Researcher: Here is the chemical problem. The target site joins an oily helical surface, rich in leucine and aromatic rings, to a loop of prolines and asparagines with exposed backbone, and charged residues of both signs ring the edge. A binder has to satisfy all three. The target is a DUF2384 domain-containing protein from Pseudoalteromonas, perhaps only one domain of it, and the binder is a 68-residue minibinder.

Target sequence: MDMLLSPVENNRQYEEPKFWLNFLHTNIETLANATNLPISSLRGKDRIRSPKVQNRLRDVHAILISVSPWFQSMDAAWLWFRSAPLPGFNNMSPSEVLSIYDDDGVALIQKHIRRKKFGGFA

Starting binder: NQSFEALLKLAKKFIKLIREVIKEEKKEEDGDEDSEEKAKYYIREIIVLIFIFIDYLIQIAEEEIEEQ

The two are predicted to dock like this:
Amino acid sequence: MDMLLSPVENNRQYEEPKFWLNFLHTNIETLANATNLPISSLRGKDRIRSPKVQNRLRDVHAILISVSPWFQSMDAAWLWFRSAPLPGFNNMSPSEVLSIYDDDGVALIQKHIRRKKFGGFA
Amino acid sequence: NQSFEALLKLAKKFIKLIREVIKEEKKEEDGDEDSEEKAKYYIREIIVLIFIFIDYLIQIAEEEIEEQ
């Protein structure tokens, strides 16, 4: 079972902010800022399940999964996402790239991750 | 310069995490059973941040060497 997702309901699973808070040891303000979502959109059952919130959380979740093998930890991937300066992006963190470029930022970060896997040390 | 600003941001995150460890150690002295687990979590984050810091330093050092 993925630790960030709700239990299966009607053959669907949803990104669930309360699980993000628990498993990533974070808070709602940090989550909102890092994912570039309004705090209010993370607090209502209907708002949480909206396509915009779900797509954004799903995209960030995929980034964390892609990076977690570097650290063998989703918590570490979460810290990387919020903190690691990316020289190709004026030393912005991945979360800052997302904040400025929105959905385009997701693609830029994934491209960076693919390139680093080829050039990094094992 | 831009590298100095990035290093400063990372250093501030270090200080914040160290303060959290000290805070949890004080709670442990007061008998808070959850504080030991929280302190271990923050220590792990410090270790990861050290890795991020060193990886960044290596990258900018390699760029400097290539420019010479």

How does the starting binder meet the site?

Modeller: With two helices. In the first, Lys9 pairs with the target's Glu96, while Leu10 rests on its Pro85. In the second, Val48, Phe51 and Ile52 cover the target's oily patch around Phe71, Leu79 and Trp80, and Tyr56 reaches the loop at Pro85, Pro87 and Asn91. Everything here, structures and outcomes alike, is computed: complexes are predicted and then judged at their interface, and nothing is measured.

Researcher: The starting binder is the first parent sequence, then. Trial 1 is L49N, in the second helix. Is it likely to make the binder stickier toward the target?

Modeller: No, it is predicted to be far less sticky, so the parent sequence stays. Leu49 only grazes the target's Leu79 and Ser83, yet with Asn49 the model finds no placement it trusts. Asparagine is polar, which probably suits a spot beside a leucine poorly.

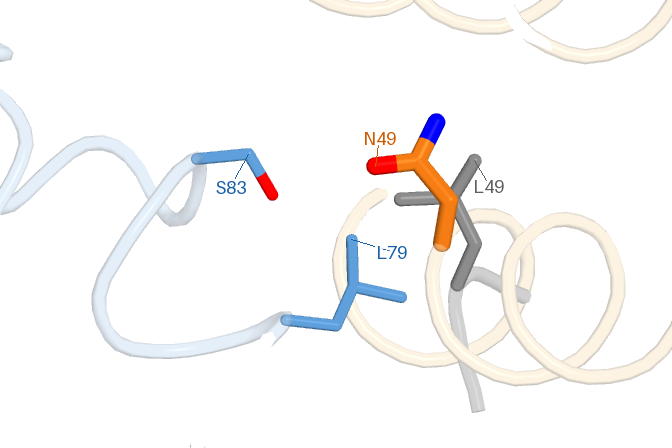
Close-up of L49N beside the target's Leu79 and Ser83, with the old side chain gray, the new one orange and the target's residues blue. The close-ups each come from a single predicted structure, whose polar contacts are dashed; the discussion ignores those that don't recur across predictions.

Researcher: Trial 2 is K9L/L10K, which swaps two neighbours in the first helix. Does it sacrifice binding strength?

Modeller: Yes, a large loss is predicted, and the parent sequence is kept. Lys9 gives up its salt bridge with the target's Glu96, and Leu10 its contact with Pro85; no reliable pose replaces them. The swap sets a charge where an oily chain met proline, a likely handicap, but the trial can't say which mutation does more harm.

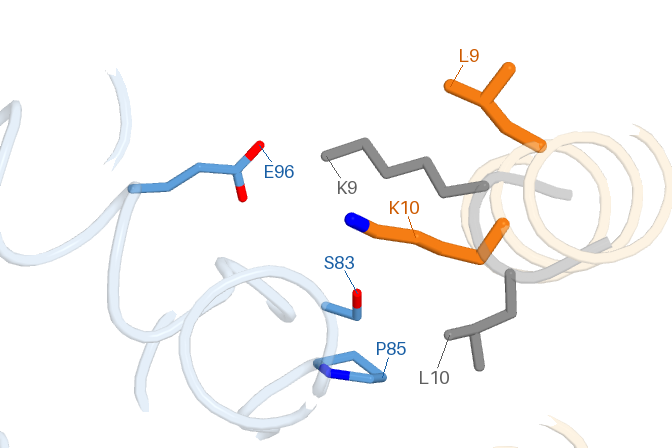
K9L/L10K laid onto the earlier design's pose, near the target's Ser83, Pro85 and Glu96.

Researcher: Trial 3 is K9H alone. Could it boost the avidity of the binder for the target?

Modeller: No, it is expected to reduce binding greatly, and the parent sequence stands. The salt bridge from Lys9 to the target's Glu96 goes, and the model can't place His9 with confidence. Histidine is mostly uncharged at neutral pH, so it is probably a weaker partner for an acid, though one lost pair hardly accounts for so large a fall.

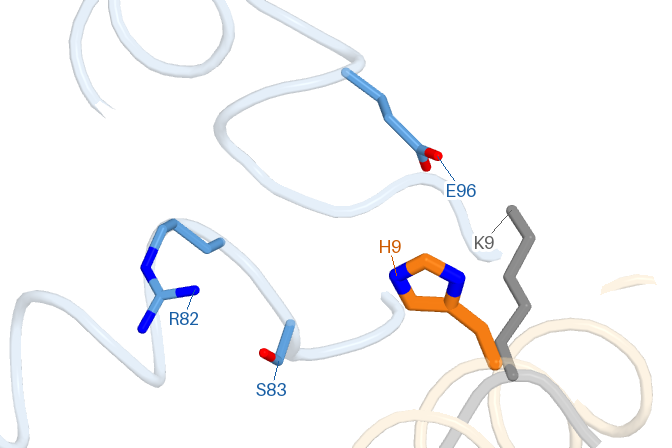
K9H laid onto the earlier design's pose, near the target's Arg82, Ser83 and Glu96.

Researcher: Trial 4 is L10M/Y56M, one mutation in each helix. Is the binder likely to be stickier?

Modeller: No, it is predicted to be much less sticky, and the parent sequence remains. Leu10 sits on the target's Pro85. Tyr56 touches Pro85, Pro87 and Asn91, and also hydrogen-bonds to Asn91. With both methionines the predicted pose is unreliable. Methionine has neither tyrosine's ring nor its hydroxyl, which may matter at this loop, but the two mutations aren't separated.

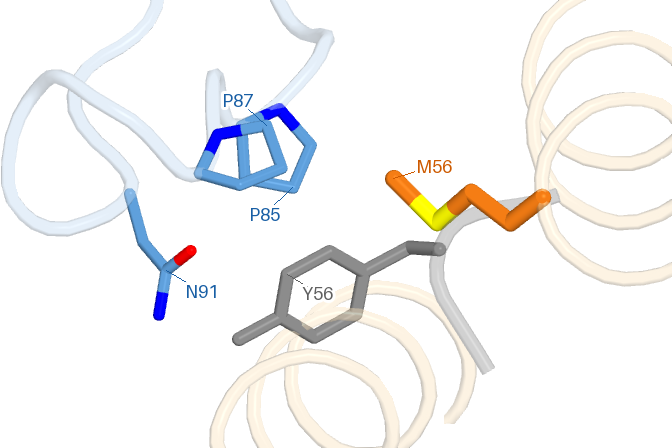
Close-up of Y56M near the target's Pro85, Pro87 and Asn91.

Researcher: Trial 5 is E45S/V48F, in the second helix. Does it sacrifice binding strength?

Modeller: Yes, some predicted strength is lost, and the parent sequence holds. Val48 touches the target's Phe71, Ala76 and Leu79, whereas Phe48 keeps only Ala76. Ser45 merely grazes Leu79, where Glu45 lies against it. Phenylalanine may be too bulky for this spot, though the shorter Ser45 could contribute.

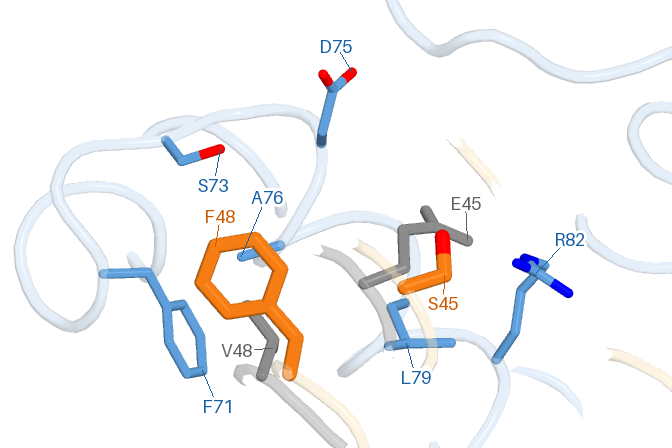
Close-up of E45S/V48F near the target's Phe71, Ser73, Asp75, Ala76, Leu79 and Arg82.

Researcher: Trial 6 is V48L/F51I, both on the oily face of the second helix. Could it boost avidity?

Modeller: Yes, binding is predicted to improve, so both mutations enter the parent sequence. Leu48 touches the target's Asp75, Ala76 and Leu79, giving up Phe71, which Ile51 still covers as Phe51 did. Elsewhere, Arg44 gains contact and a hydrogen bond with His25, while Tyr56 loses Pro85. The new side chains perhaps share the oily surface better, but the gain belongs to the pair.

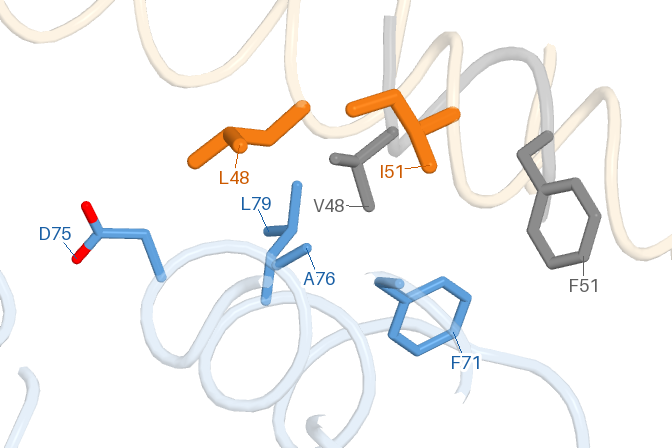
Close-up of V48L/F51I near the target's Phe71, Asp75, Ala76 and Leu79.

Researcher: Trial 7 is Q2E/D55F, at the start of the first helix and well along the second. Is it likely to make the binder stickier?

Modeller: Yes, likely stickier by prediction, and both mutations are carried forward. Residue 2 keeps its backbone hydrogen bond to the target's Asn91, and the Glu2 side chain adds one to the backbone of Gly88. Asp55 has a salt bridge with Lys116; Phe55 trades it for contact with Trp70 and Phe71. An aromatic ring plausibly suits those two rings, though the trial doesn't divide the credit.

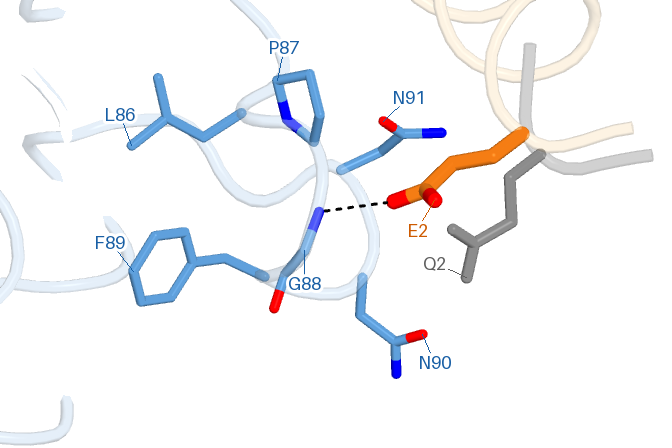
Close-up of Q2E near the target's loop from Leu86 to Asn91.

Researcher: Trial 8 is A6G, in the first helix. Does it sacrifice binding strength?

Modeller: No, predicted strength improves, and Gly6 joins the parent sequence. The contacts don't readily explain it. Ala6 rests on the target's Pro85, while Gly6 only skims Pro85 and Asn91. Ile52 gains Ala84 and Glu63 gains a salt bridge with Lys116, but Leu48 loses Leu79. Perhaps a smaller residue simply sits more easily beside the loop.

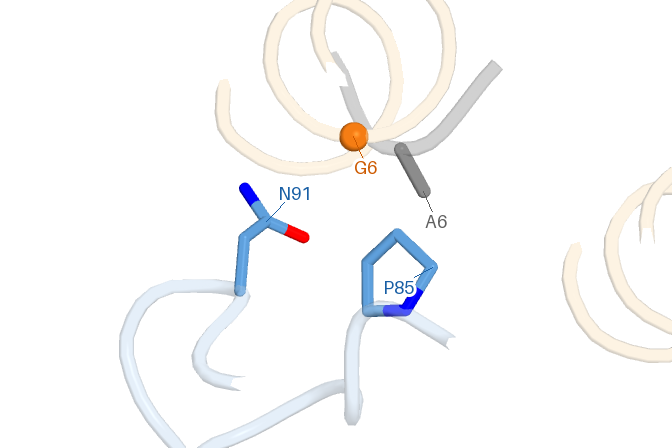
Close-up of A6G near the target's Pro85 and Asn91.

Researcher: Trial 9 is F55W, one aromatic for another. Could it boost avidity?

Modeller: No, binding is expected to stay level, so Phe55 is retained. Trp55 keeps Phe55's contacts with the target's Trp70 and Phe71 and adds Trp80 and Ala84. Those extra contacts bring no predicted gain, perhaps because either ring already covers the essential surface.

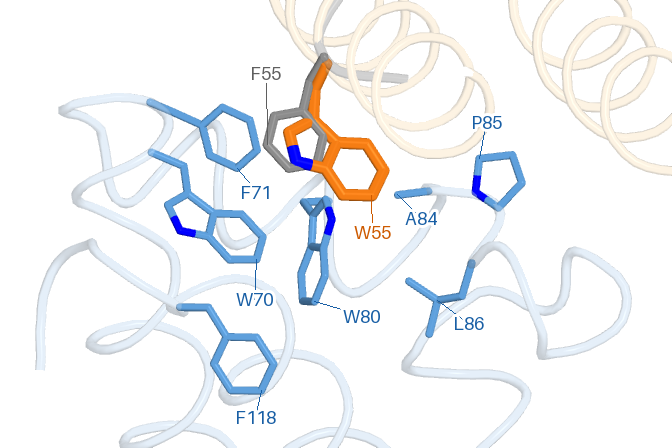
Close-up of F55W near the target's Trp70, Phe71, Trp80, Ala84, Pro85, Leu86 and Phe118.

Researcher: Trial 10 is E2F. Is it likely to make the binder stickier?

Modeller: No, it is predicted to be less sticky, and Glu2 stays. Glu2 hydrogen-bonds through its side chain to the backbone of the target's Gly88, and through its own backbone to Asn91. Phe2 holds no lasting contact. Its side chain can't form hydrogen bonds like glutamate's, a likely part of the loss.

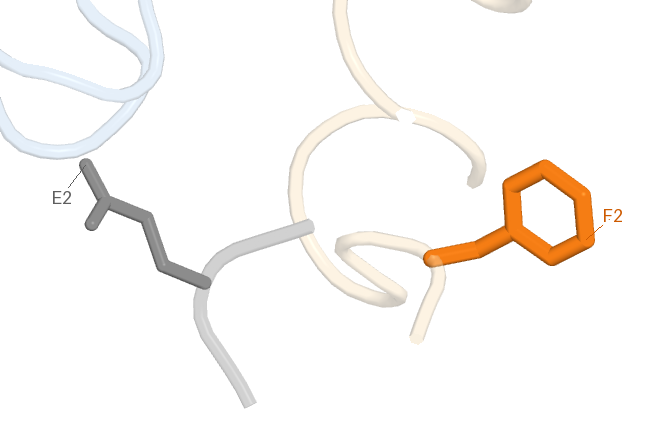
E2F, with the old binder laid onto the new pose; no target residue is close enough to be drawn.

Researcher: Trial 11 is K13Q, in the first helix. Does it sacrifice binding strength?

Modeller: No, strength is predicted to hold, without improving, so the parent sequence keeps Lys13. Both side chains hydrogen-bond to the target's Ser83. Gln13 removes a positive charge close to Arg82 but loses some contact with Ser83, and those effects may cancel.

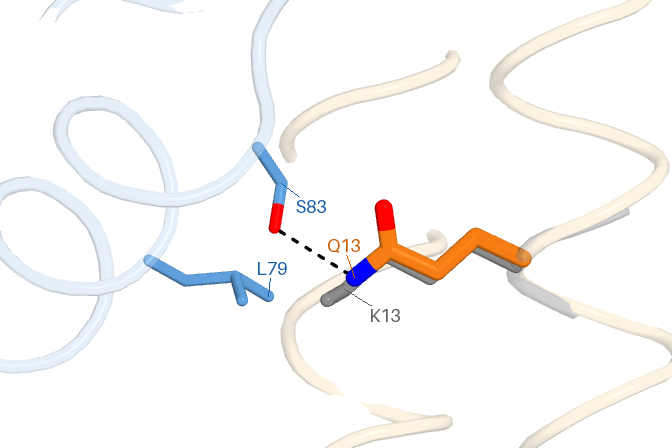
Close-up of K13Q near the target's Leu79 and Ser83.

Researcher: Trial 12 is L48M. Could it boost avidity?

Modeller: No, it is predicted to reduce binding, and Leu48 stays. Met48 touches the same target residues, Asp75 and Ala76, so the local contacts don't explain the drop. Elsewhere, Glu2 loses its bond to the backbone of Gly88 and Ile51 its contact with Phe71, although Tyr56 gains Pro87 and Asn91.

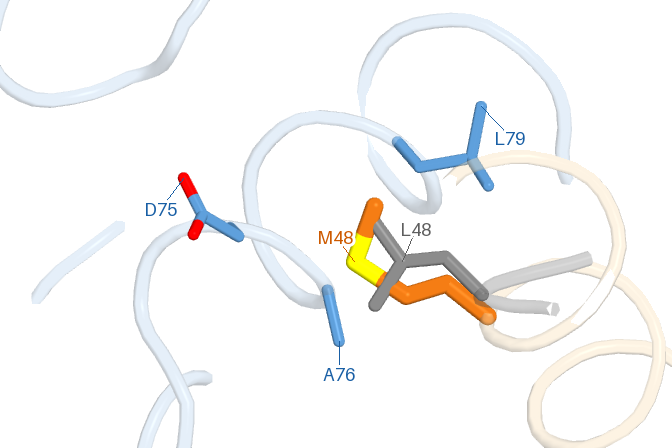
Close-up of L48M near the target's Asp75, Ala76 and Leu79.

Researcher: Trial 13 is K9I. Is it likely to make the binder stickier?

Modeller: No, likely unchanged by prediction, and Lys9 is retained. Lys9 has a salt bridge with the target's Glu96 and a hydrogen bond to the backbone of Asn91. Ile9 loses both but rests against Asn91, and Leu48 regains Leu79. In this parent sequence, then, the charge pair doesn't look indispensable.

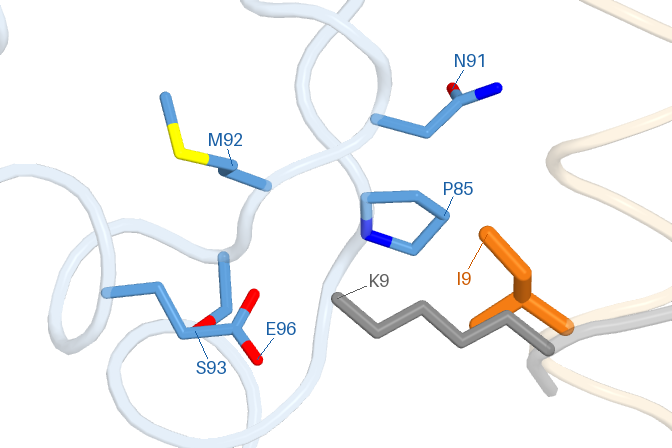
Close-up of K9I near the target's Pro85, Asn91, Met92, Ser93 and Glu96.

Researcher: Trial 14 is S3Y/Q59E, one mutation per helix. Does it sacrifice binding strength?

Modeller: No, predicted strength is preserved but not raised, so neither mutation is adopted. Ser3 has no steady contact, while Tyr3 reaches the target's Pro87. Glu59 forms a salt bridge with Lys116, but Glu63 loses its own to that same lysine. One charge pair may merely replace another.

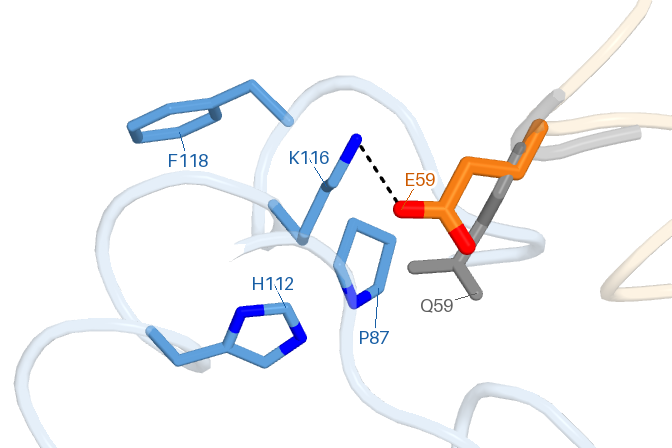
Close-up of Q59E near the target's Pro87, His112, Lys116 and Phe118.

Researcher: Trial 15 is L48M/I58A, in the second helix. Could it boost avidity?

Modeller: No, binding is expected to weaken, and the parent sequence stays. Met48 keeps the target's Ala76 but loses Asp75. Residue 58 has no steady contact either way. Lys13 also loses Ser83. Since L48M alone is already predicted to be worse, I58A has no clear effect of its own here.

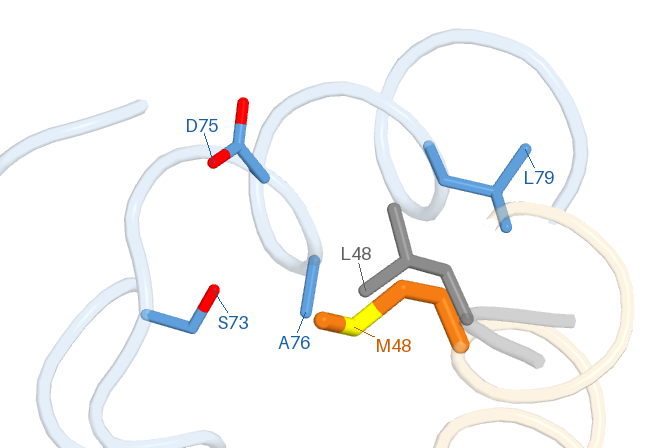
Close-up of L48M near the target's Ser73, Asp75, Ala76 and Leu79.

Researcher: Trial 16 is G6M. Is it likely to make the binder stickier?

Modeller: No, likely less sticky by prediction, so Gly6 remains. Met6 gains contact with the target's Pro85 and Pro87, but residue 2 loses its backbone bond to Asn91 and Ile52 loses Ala84. The larger side chain may crowd the loop.

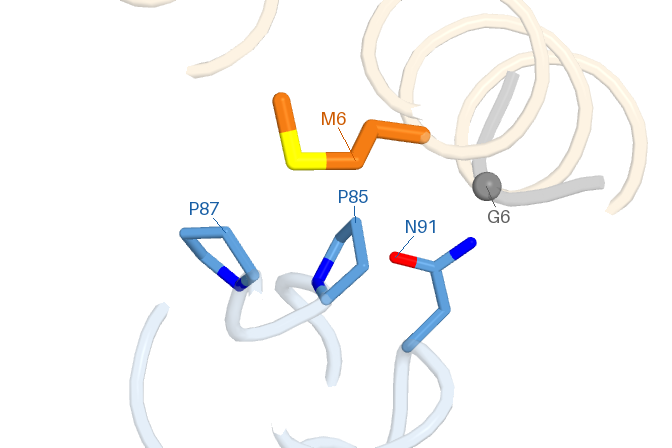
Close-up of G6M near the target's Pro85, Pro87 and Asn91.

Researcher: Trial 17 is L49F. Does it sacrifice binding strength?

Modeller: Yes, some predicted strength is lost, and Leu49 stays. Phe49 still touches the target's Leu79, but Ile52 loses Ala84. Phenylalanine is oily enough, so its bulk is the likelier problem.

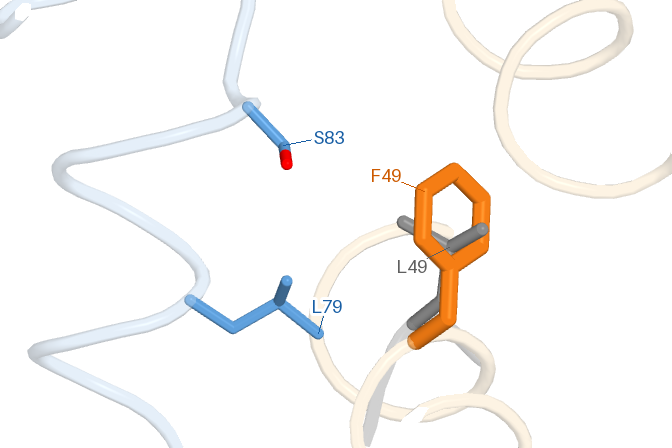
Close-up of L49F near the target's Leu79 and Ser83.

Researcher: Which sequence is the overall best?

Modeller: The parent sequence from trial 8, which carries Q2E, A6G, V48L, F51I and D55F. It is predicted to be far better than the starting binder, with a confident interface.

Final binder: NESFEGLLKLAKKFIKLIREVIKEEKKEEDGDEDSEEKAKYYIREIILLIIIFIFYLIQIAEEEIEEQ

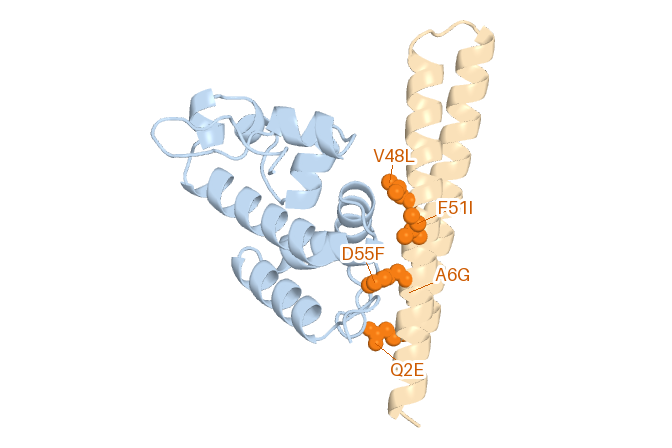
The whole final complex, target pale blue and binder pale orange, with the side chains that differ from the start as orange spheres.

Researcher: What does this target want from a binder?

Modeller: The predictions favor an oily stripe on the second helix. Leucine is preferred at 48 and 49: methionine at 48 and phenylalanine or asparagine at 49 all do worse. Ile51 and Ile52 cover Phe71 and its neighbours, though neither is tested alone. Position 55 favors an aromatic ring, and phenylalanine and tryptophan rank level.

Facing the loop, the first helix should stay slim at 6, where glycine beats both alanine and methionine. Glu2 is worth keeping, since phenylalanine there loses the loop; its edge over glutamine is seen only alongside D55F. Leu10 and Tyr56 look valuable beside Pro85, but they are changed only in combinations.

Around the edge, charge needs more caution. Histidine at 9 fails badly in the starting binder, yet isoleucine holds level in the later one. Lysine and glutamine are equivalent at 13. What to avoid is bulk at 6, 48 or 49, a polar residue at 49, and the assumption that more contacts mean tighter predicted binding.